# Reading a nanobody interface on a DUF3016 protein

A phenylalanine is the only aromatic residue at this site, where a strand lies beside a helix rich in charged side chains. The site belongs to a DUF3016 domain-containing protein from Oxalobacteraceae, and the binder is a nanobody. Every structure and binding effect described here is computed, not measured.

Target sequence: MKPFSKTLLVSLSLLASSAAWAGVTVDFVKPEQFSDMPFNQSEKEAVLDKVGKHLELLGKNLPAGQNLKVEVLDIDLAGRLQPSRRALDDIRIMNGGADWPRMHVTYELEADGKVISSGDAQLSDLSYLNRINRYPSGESLRYEKQMLDDWFNKTFKPQTSSK

Starting nanobody: QVQLVESGGGLVQAGGSLRLSCAASGSISSDDYMGWYRQAPGKQRELVATILSPGIRIYADSVKGRFTISRDNAKNTVYLQMNSLKPEDTAVYYCRHVEVEGDDPVEYWGQGTQVTVSS

Predicted structure:
């Protein structure tokens, strides 16, 4: 009597896990509907790739044997796109007001095949221009990376970050 | 400077499976994005699936759970495994390759392969 196999197969195909690893898998849900992304398709893909890579990097701080599934449901990048008068690409302007970075994520953290934590988080950094950023000025997605760092460390309390 | 050759399309009954392949030649980096779009008659071309980084895959909502994208870097080939096919999946499927190194990304497209799903 094996009633679970059909359900498990569907669930496993959604994991999108990779042998490259290692503690985090990232899925983007309807990314064409994200609130504030570049208009150019390849630039959108670069944002998704950098966000995904950053989450994978953070996952290296998880204890061995833990796996984190993250679904990204929305990205609202810091600043506003302003059409460039001289260039083919739009320019992103950061002037304050309603332009702080935001992200909507859900997650499941597993240890030894069991879910030990799960949640739904609305990330934002209202003070993003008024606090010190750990990333150099010119680092791509420095505000989004710092917002993700803060969320990850608060939520998962990984290994010592004194390194 | 990149050439893309698609294969694996054809006619299949609803509920069946197909596997598309797209071999890339020329100046290829393992960091490049590779994926699949499709276009049905009278409709706009739409994303099906793409691989950005080795662990970062994007799927259209309509194909999640049924289609799997994978990549063999040694062969510079991207695959689309299509299971539980529906008549709505009938379209020309185009391979897409994006060179990400350099100042601006460069897009390359294959010529397309027809997939027809009969009821």
């Amino acid at each position: 009597m094996k009633p679970f196999s059909k359900t498990l197969l569907v669930s496993l195909s959604l994991l999108a896990s990779s042998a490259a690893w290692a503690g985090v898998t990232v899925d983007f849900v309807k990314p064409e509907q994200f609130s504030d992304m570049p208009f150019n398709q390849s630039e959108k893909e670069a944002v998704l790739d950098k966000v995904g890579k950053h989450l994978e990097l953070l996952g290296k701080n998880l204890p061995a044997g833990q796996n984190l599934k993250v679904e990204v449901l929305d990205i609202d990048l810091a600043g506003r796109l302003q059409p460039s008068r001289r260039a083919l690409d739009d320019i992103r302007i950061m002037n304050g007001g309603a332009d702080w970075p935001r992200m909507h994520v859900t997650y499941e953290l597993e240890a030894d095949g069991k879910v030990i934590s799960s949640g739904d988080a609305q990330l934002s950094d209202l003070s993003y221009l008024n606090r010190i950023n750990r990333y150099p000025s010119g680092e791509s997605l420095r505000y989004e990376k710092q917002m993700l760092d803060d969320w990850f460390n608060k939520t998962f309390k990984p290994q010592t970050s004194s390194k | 400077q990149v050439q893309l050759v698609e294969s694996g399309g054809g006619l299949v009954q609803a509920g069946g499976s197909l596997r598309l392949s797209c071999a890339a030649s020329g100046s290829i980096s393992s960091d490049d994005y590779m994926g699949w779009y499709r276009q049905a008659p009278g409709k706009q071309r739409e994303l099906v699936a793409t691989i950005l980084s080795p662990g970062i895959r994007i799927y259209a909502d309509s194909v999640k759970g049924r289609f799997t994208i994978s990549r063999d870097n040694a062969k510079n080939t991207v695959y689309l495994q299509m299971n539980s096919l529906k008549p709505e999946d009938t379209a020309v499927y185009y391979c897409r390759h994006v060179e990400v190194e350099g100042d601006d990304p460069v897009e390359y497209w294959g010529q397309g392969t027809q997939v027809t799903v009969s009821s």

That phenylalanine is target F28, and the binder's I56 and I58 rest against it. Along the target helix, E45 and D49 meet binder Y33 and L52. Numbering is sequential along each chain, not by an antibody scheme. Each mutant is built from and compared with the template, the best design so far, and all mutations are in the binder.

## Y33N+I56Y

Q: What happens when CDR1 gives up a tyrosine and CDR2 acquires one?

A: Y33N+I56Y is predicted to impair binding severely. In the template, Y33 lies against target E45 and hydrogen-bonds to D49, while I56 covers target F28 and G52. The mutant cannot be placed reliably, and neither mutation can be blamed alone.

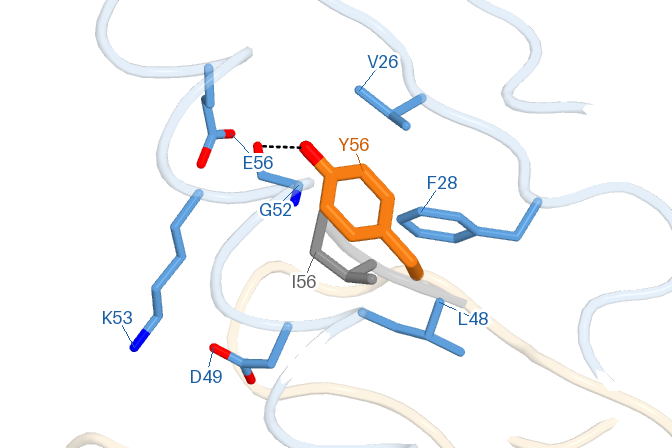
I56Y near target F28, G52 and E56, with the old side chain gray, the new one orange and target residues blue. In every panel, a dashed line is a polar contact in that particular model; some don't hold up in repeat predictions, and the text doesn't count them.

## R96H

Q: Can histidine stand in for arginine in CDR3?

A: R96H is predicted to impair binding greatly. R96 forms a salt bridge with target E45 and a hydrogen bond with S42. The mutant has no dependable pose, but a shorter, mostly neutral histidine probably lacks the reach and charge for that job.

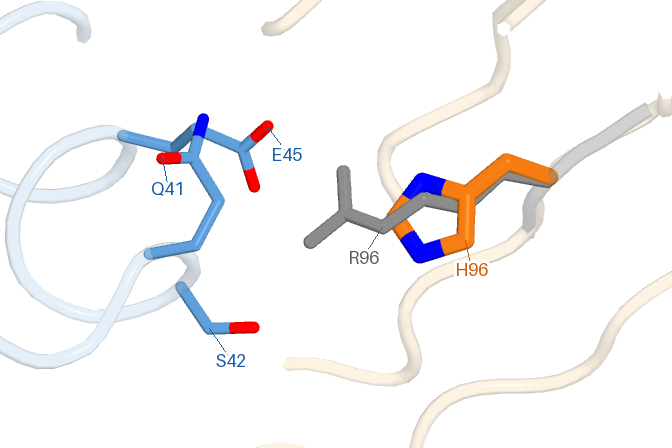
R96H, overlaid on the template's pose, beside target Q41, S42 and E45.

## E99D

Q: Does shortening a CDR3 acid matter?

A: E99D is predicted to leave binding about the same. Neither side chain makes lasting contact with the target, and the charge is preserved. The template keeps E99.

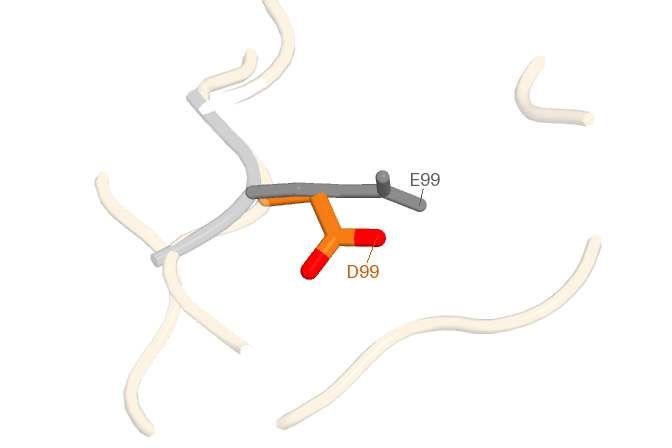
E99D, with no target residue close enough to draw.

## L52Q

Q: What if a CDR2 leucine becomes a polar glutamine?

A: L52Q is predicted to impair binding. L52 nestles against target E45, L48 and D49, whereas Q52 hydrogen-bonds to target R134 in a different pose. An amide is probably a poorer partner for the target's leucine and the carbon stems of its acids.

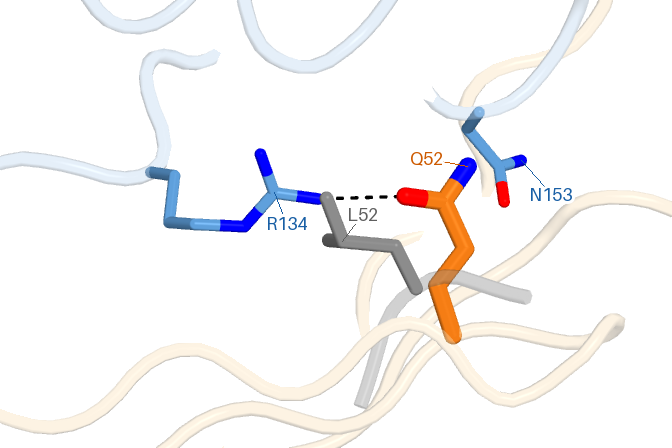
L52Q near target R134 and N153, with the template overlaid on the mutant's pose.

## Y33K+I58F

Q: How does a positive charge in CDR1 combine with an aromatic ring in CDR2?

A: Together, Y33K+I58F are predicted to impair binding sharply. Y33 meets target E45 and D49, and I58 meets target F28 and L48. Lysine near acids and a ring near hydrophobic residues sound reasonable, yet no convincing complex emerges, and the two effects cannot be separated.

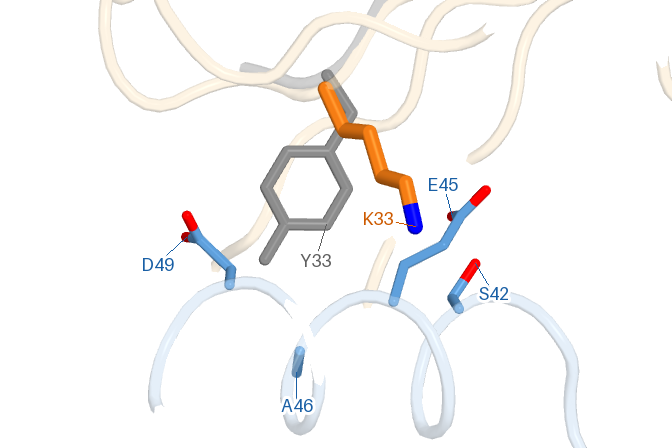
Y33K, overlaid on the template's pose, facing target E45, A46 and D49.

## Y33T+L52M

Q: What about threonine in CDR1 with a flexible methionine in CDR2?

A: Y33T+L52M is predicted to impair binding heavily. Both original side chains lean on target E45 and D49, so this mutant alters one patch twice. Its position on the target is uncertain, as is each mutation's share of the loss.

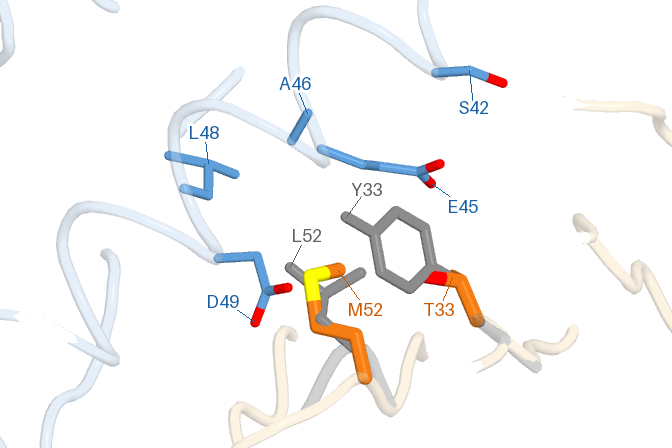
Y33T+L52M, overlaid on the template's pose, by target E45, L48 and D49.

## Y33V

Q: Suppose the CDR1 tyrosine alone changes, to valine?

A: Y33V by itself is predicted to impair binding severely, and it yields no reliable pose. Valine has neither the broad ring that lies on target E45 and D49 nor the hydroxyl that bonds to D49. A need for that combination would also fit the mutants carrying asparagine, lysine and threonine here.

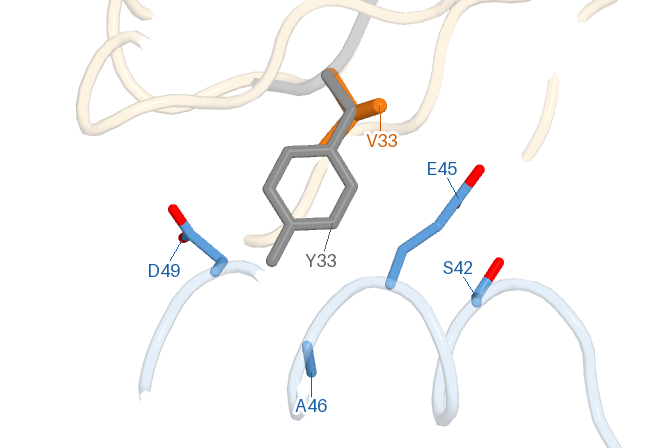
Y33V, overlaid on the template's pose, near target S42, E45 and D49.

## V98T

Q: What does exchanging a methyl for a hydroxyl do in CDR3?

A: Small as it is, V98T is predicted to impair binding greatly. V98 grazes target S42 and E45, and T98 grazes only E45. Binder Y37 even gains a hydrogen bond to target E45, and binder I56 reaches target E56. These contacts do not explain the loss.

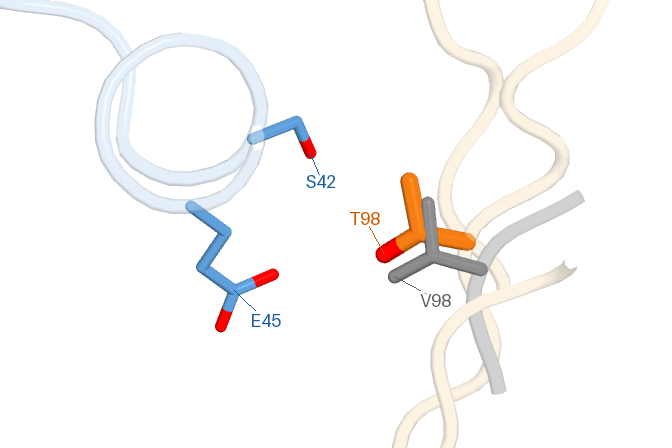
V98T beside target S42 and E45.

## P105S

Q: What follows when a CDR3 proline becomes serine?

A: P105S is predicted to improve binding greatly, and this mutant becomes the template. Proline merely rests against target S42, while serine hydrogen-bonds to it.

The pose also shifts. The backbones of binder G55 and R57 now hydrogen-bond to the backbone of target V26, and binder I56 reaches target E56. In exchange, binder L52 leaves target E45, and binder S53 and R96 lose their hydrogen bonds to target D49 and S42, respectively. The gain may therefore owe as much to CDR2 pairing with the target strand as to the new hydroxyl.

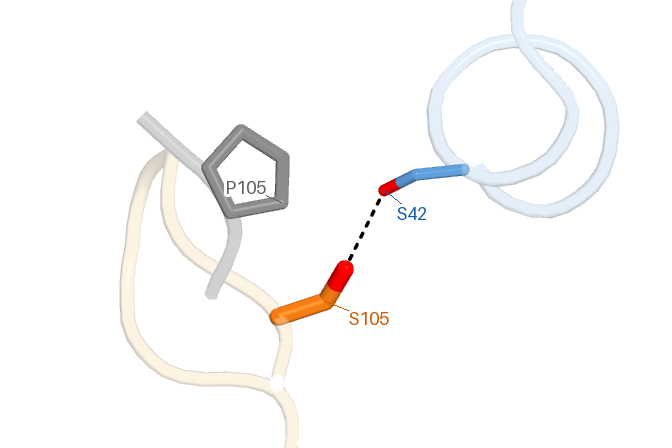
P105S next to target S42.

## L52D+R57T

Q: How does CDR2 respond to gaining an acid and losing a base?

A: L52D+R57T is predicted to impair binding badly. In the template, L52 contacts target L48 and D49, while R57 pairs with the backbone of target V26 and F28 and forms a salt bridge with D27. The mutant sits differently, with D52 against target L88 and T57 making no lasting contact. Repulsion from the site's acids is plausible, and both mutations could contribute.

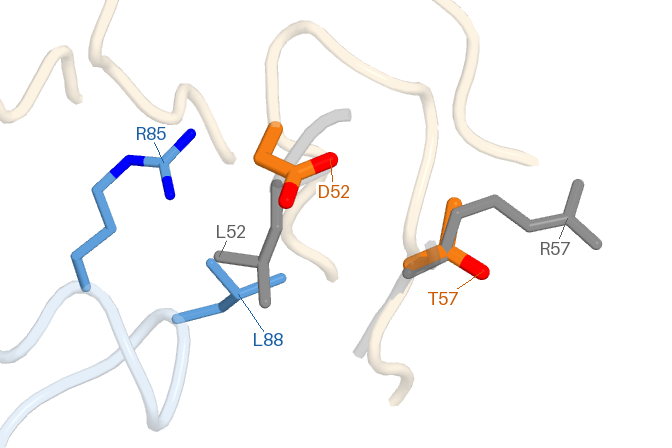
L52D+R57T near target R85 and L88, with the template overlaid on the mutant's pose.

## G55Y

Q: What if a CDR2 glycine takes on a tyrosine ring?

A: Binding is predicted to stay essentially unchanged with G55Y. The backbone hydrogen bond to target V26 survives, and the ring settles against target W21. An added contact need not bring an advantage, and the template keeps G55.

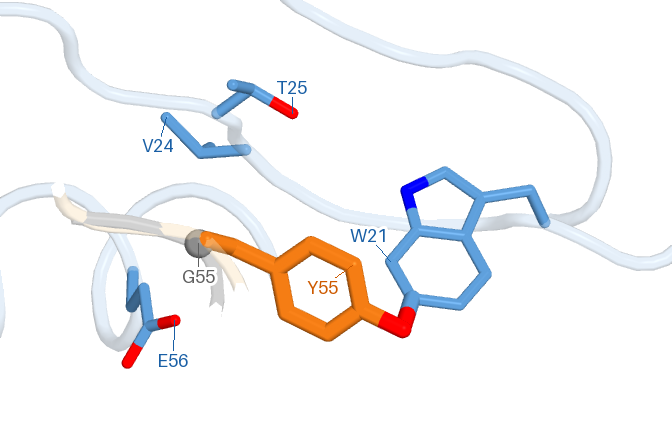
G55Y among target W21, V24, T25 and E56.

## G55L

Q: And leucine at the same position?

A: G55L is predicted to impair binding severely. Where glycine bonds to the backbone of target V26, the mutant gives no trustworthy arrangement. Since tyrosine is tolerated, bulk alone cannot be the reason, and the contacts leave the difference unexplained.

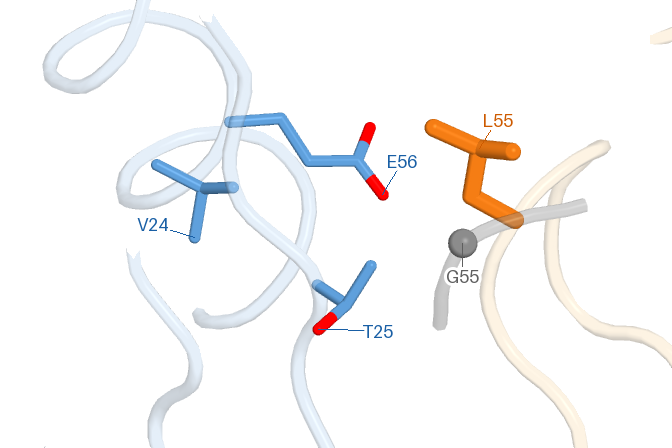
G55L near target V24, T25 and E56.

## R57T

Q: What does replacing the CDR2 arginine with threonine do on its own?

A: R57T is predicted to impair binding. T57 keeps the backbone hydrogen bonds to target V26 and F28 but loses the salt bridge to D27. Binder Y59 also loses its hold on target D27, F28 and K30, although binder L52 regains target E45. Arginine's charge may help keep the neighboring strand pairing in place.

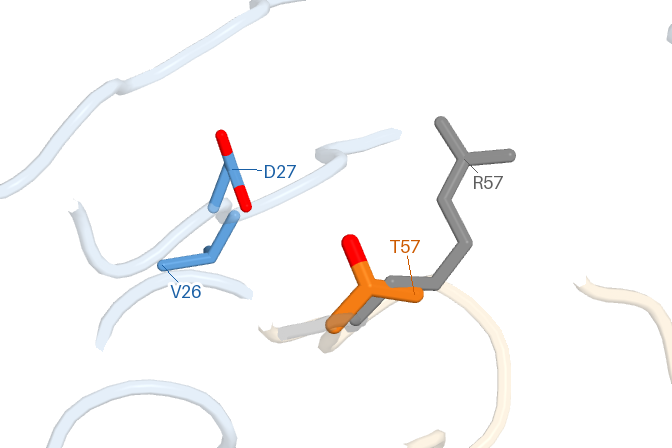
R57T by target V26 and D27, with the template overlaid on the mutant's pose.

## Y59M

Q: Does it matter if a CDR2 tyrosine becomes methionine?

A: Little change in binding is predicted for Y59M, so Y59 stays. Methionine gives up the packing against target D27 but retains the backbone hydrogen bonds to F28 and K30. Elsewhere, binder S53 regains its bond to target D49, while binder I58 and K64 lose packing against target F28 and E71, respectively. The backbone seems to matter more here than the ring.

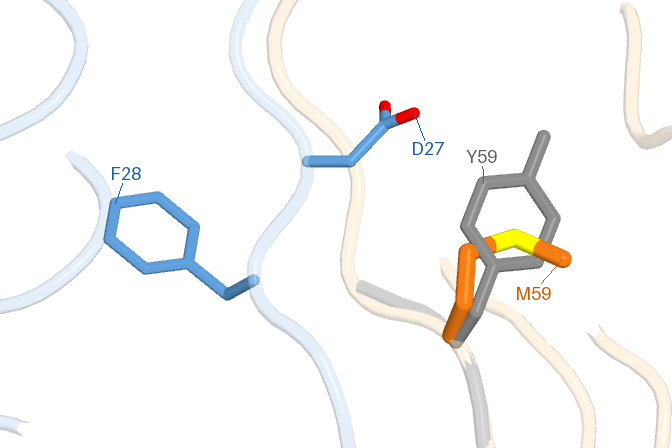
Y59M alongside target D27 and F28.

## E107F

Q: What comes of turning a CDR3 glutamate into phenylalanine?

A: E107F is predicted to impair binding sharply. E107 has no persistent target contact, yet the mutant cannot be docked with confidence. The contacts offer no explanation.

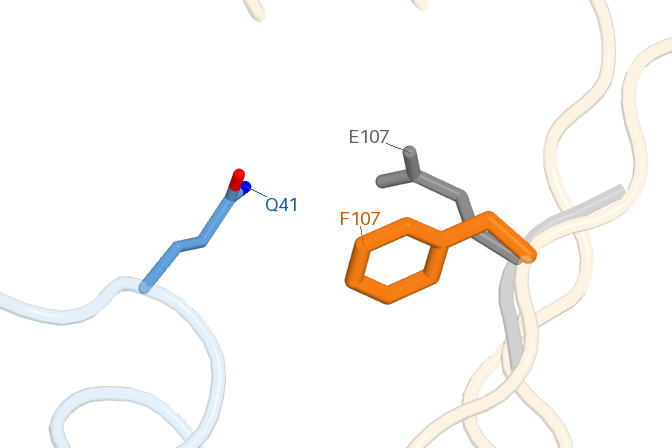
E107F, overlaid on the template's pose, near target Q41.

## L52Y+R57N

Q: How do a larger ring and a neutral amide fare together in CDR2?

A: L52Y+R57N is predicted to impair binding greatly. It replaces both the leucine lying on target L48 and D49 and the arginine paired with target D27, and no credible pose results. Crowding at the helix and loss of the salt bridge are both possible causes.

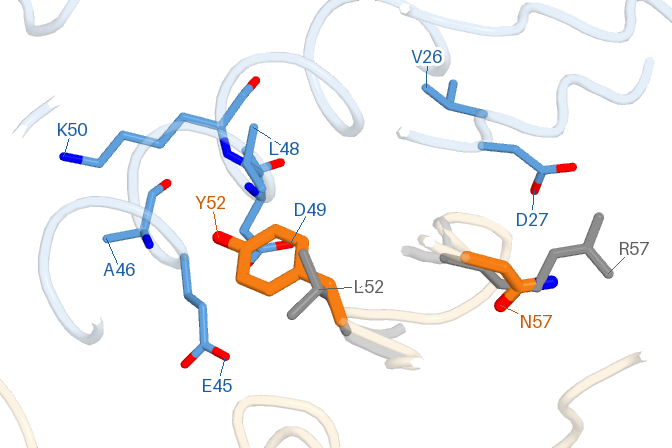
L52Y+R57N, overlaid on the template's pose, with target D27, L48 and D49.

## D31K+I58V

Q: What about reversing a CDR1 charge while trimming a CDR2 isoleucine?

A: D31K+I58V is predicted to improve binding, and this mutant becomes the template. V58 touches target F28, P31 and L48, just as I58 does, and binder position 31 makes no steady contact before or after. Lysine might complement the site's acids from a distance, or valine might fit more comfortably, but the contacts do not say which mutation helps.

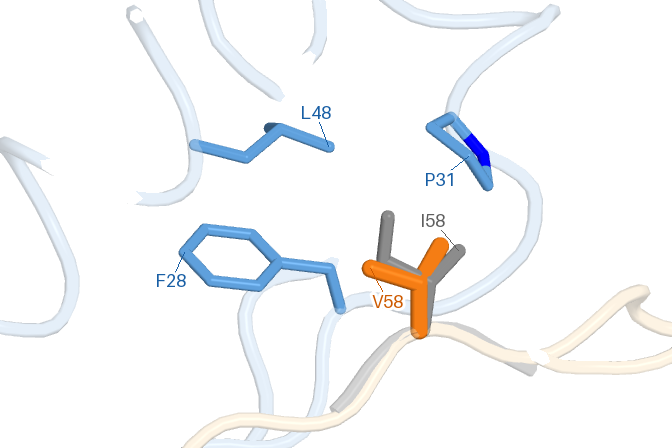
I58V against target F28, P31 and L48.

## What this target wants

The best design carries D31K+I58V+P105S and is predicted to bind far better than the starting nanobody, with a confidently modelled interface.

Final nanobody: QVQLVESGGGLVQAGGSLRLSCAASGSISSKDYMGWYRQAPGKQRELVATILSPGIRVYADSVKGRFTISRDNAKNTVYLQMNSLKPEDTAVYYCRHVEVEGDDSVEYWGQGTQVTVSS

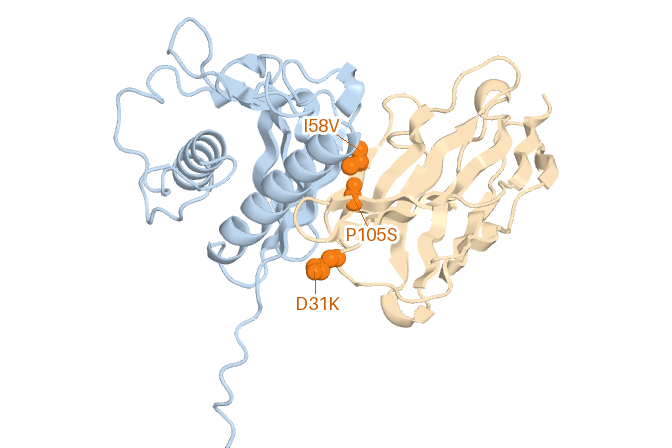
The whole final complex, with the target pale blue, the binder pale orange and the side chains of D31K+I58V+P105S as orange spheres.

The predictions favor a CDR2 that pairs with the target strand, joining the backbones of binder positions 55, 57 and 59 to target V26, F28 and K30. Positive side chains flank that pairing: binder R57 meets target D27, and framework K64 meets target D27 and E71. Aliphatic side chains, L52, I56 and V58 in the best design, cover the hydrophobic patch around target F28 and L48.

Along the target helix, the predictions favor tyrosine at binder position 33 for D49, arginine at 96 for E45, and serine at 105 for S42.

They argue against replacing binder Y33, removing the charge of R57 or R96, or putting a polar residue at 52. They also disfavor G55L, V98T and E107F, a reminder that a position with little or no side-chain contact is not necessarily free to change.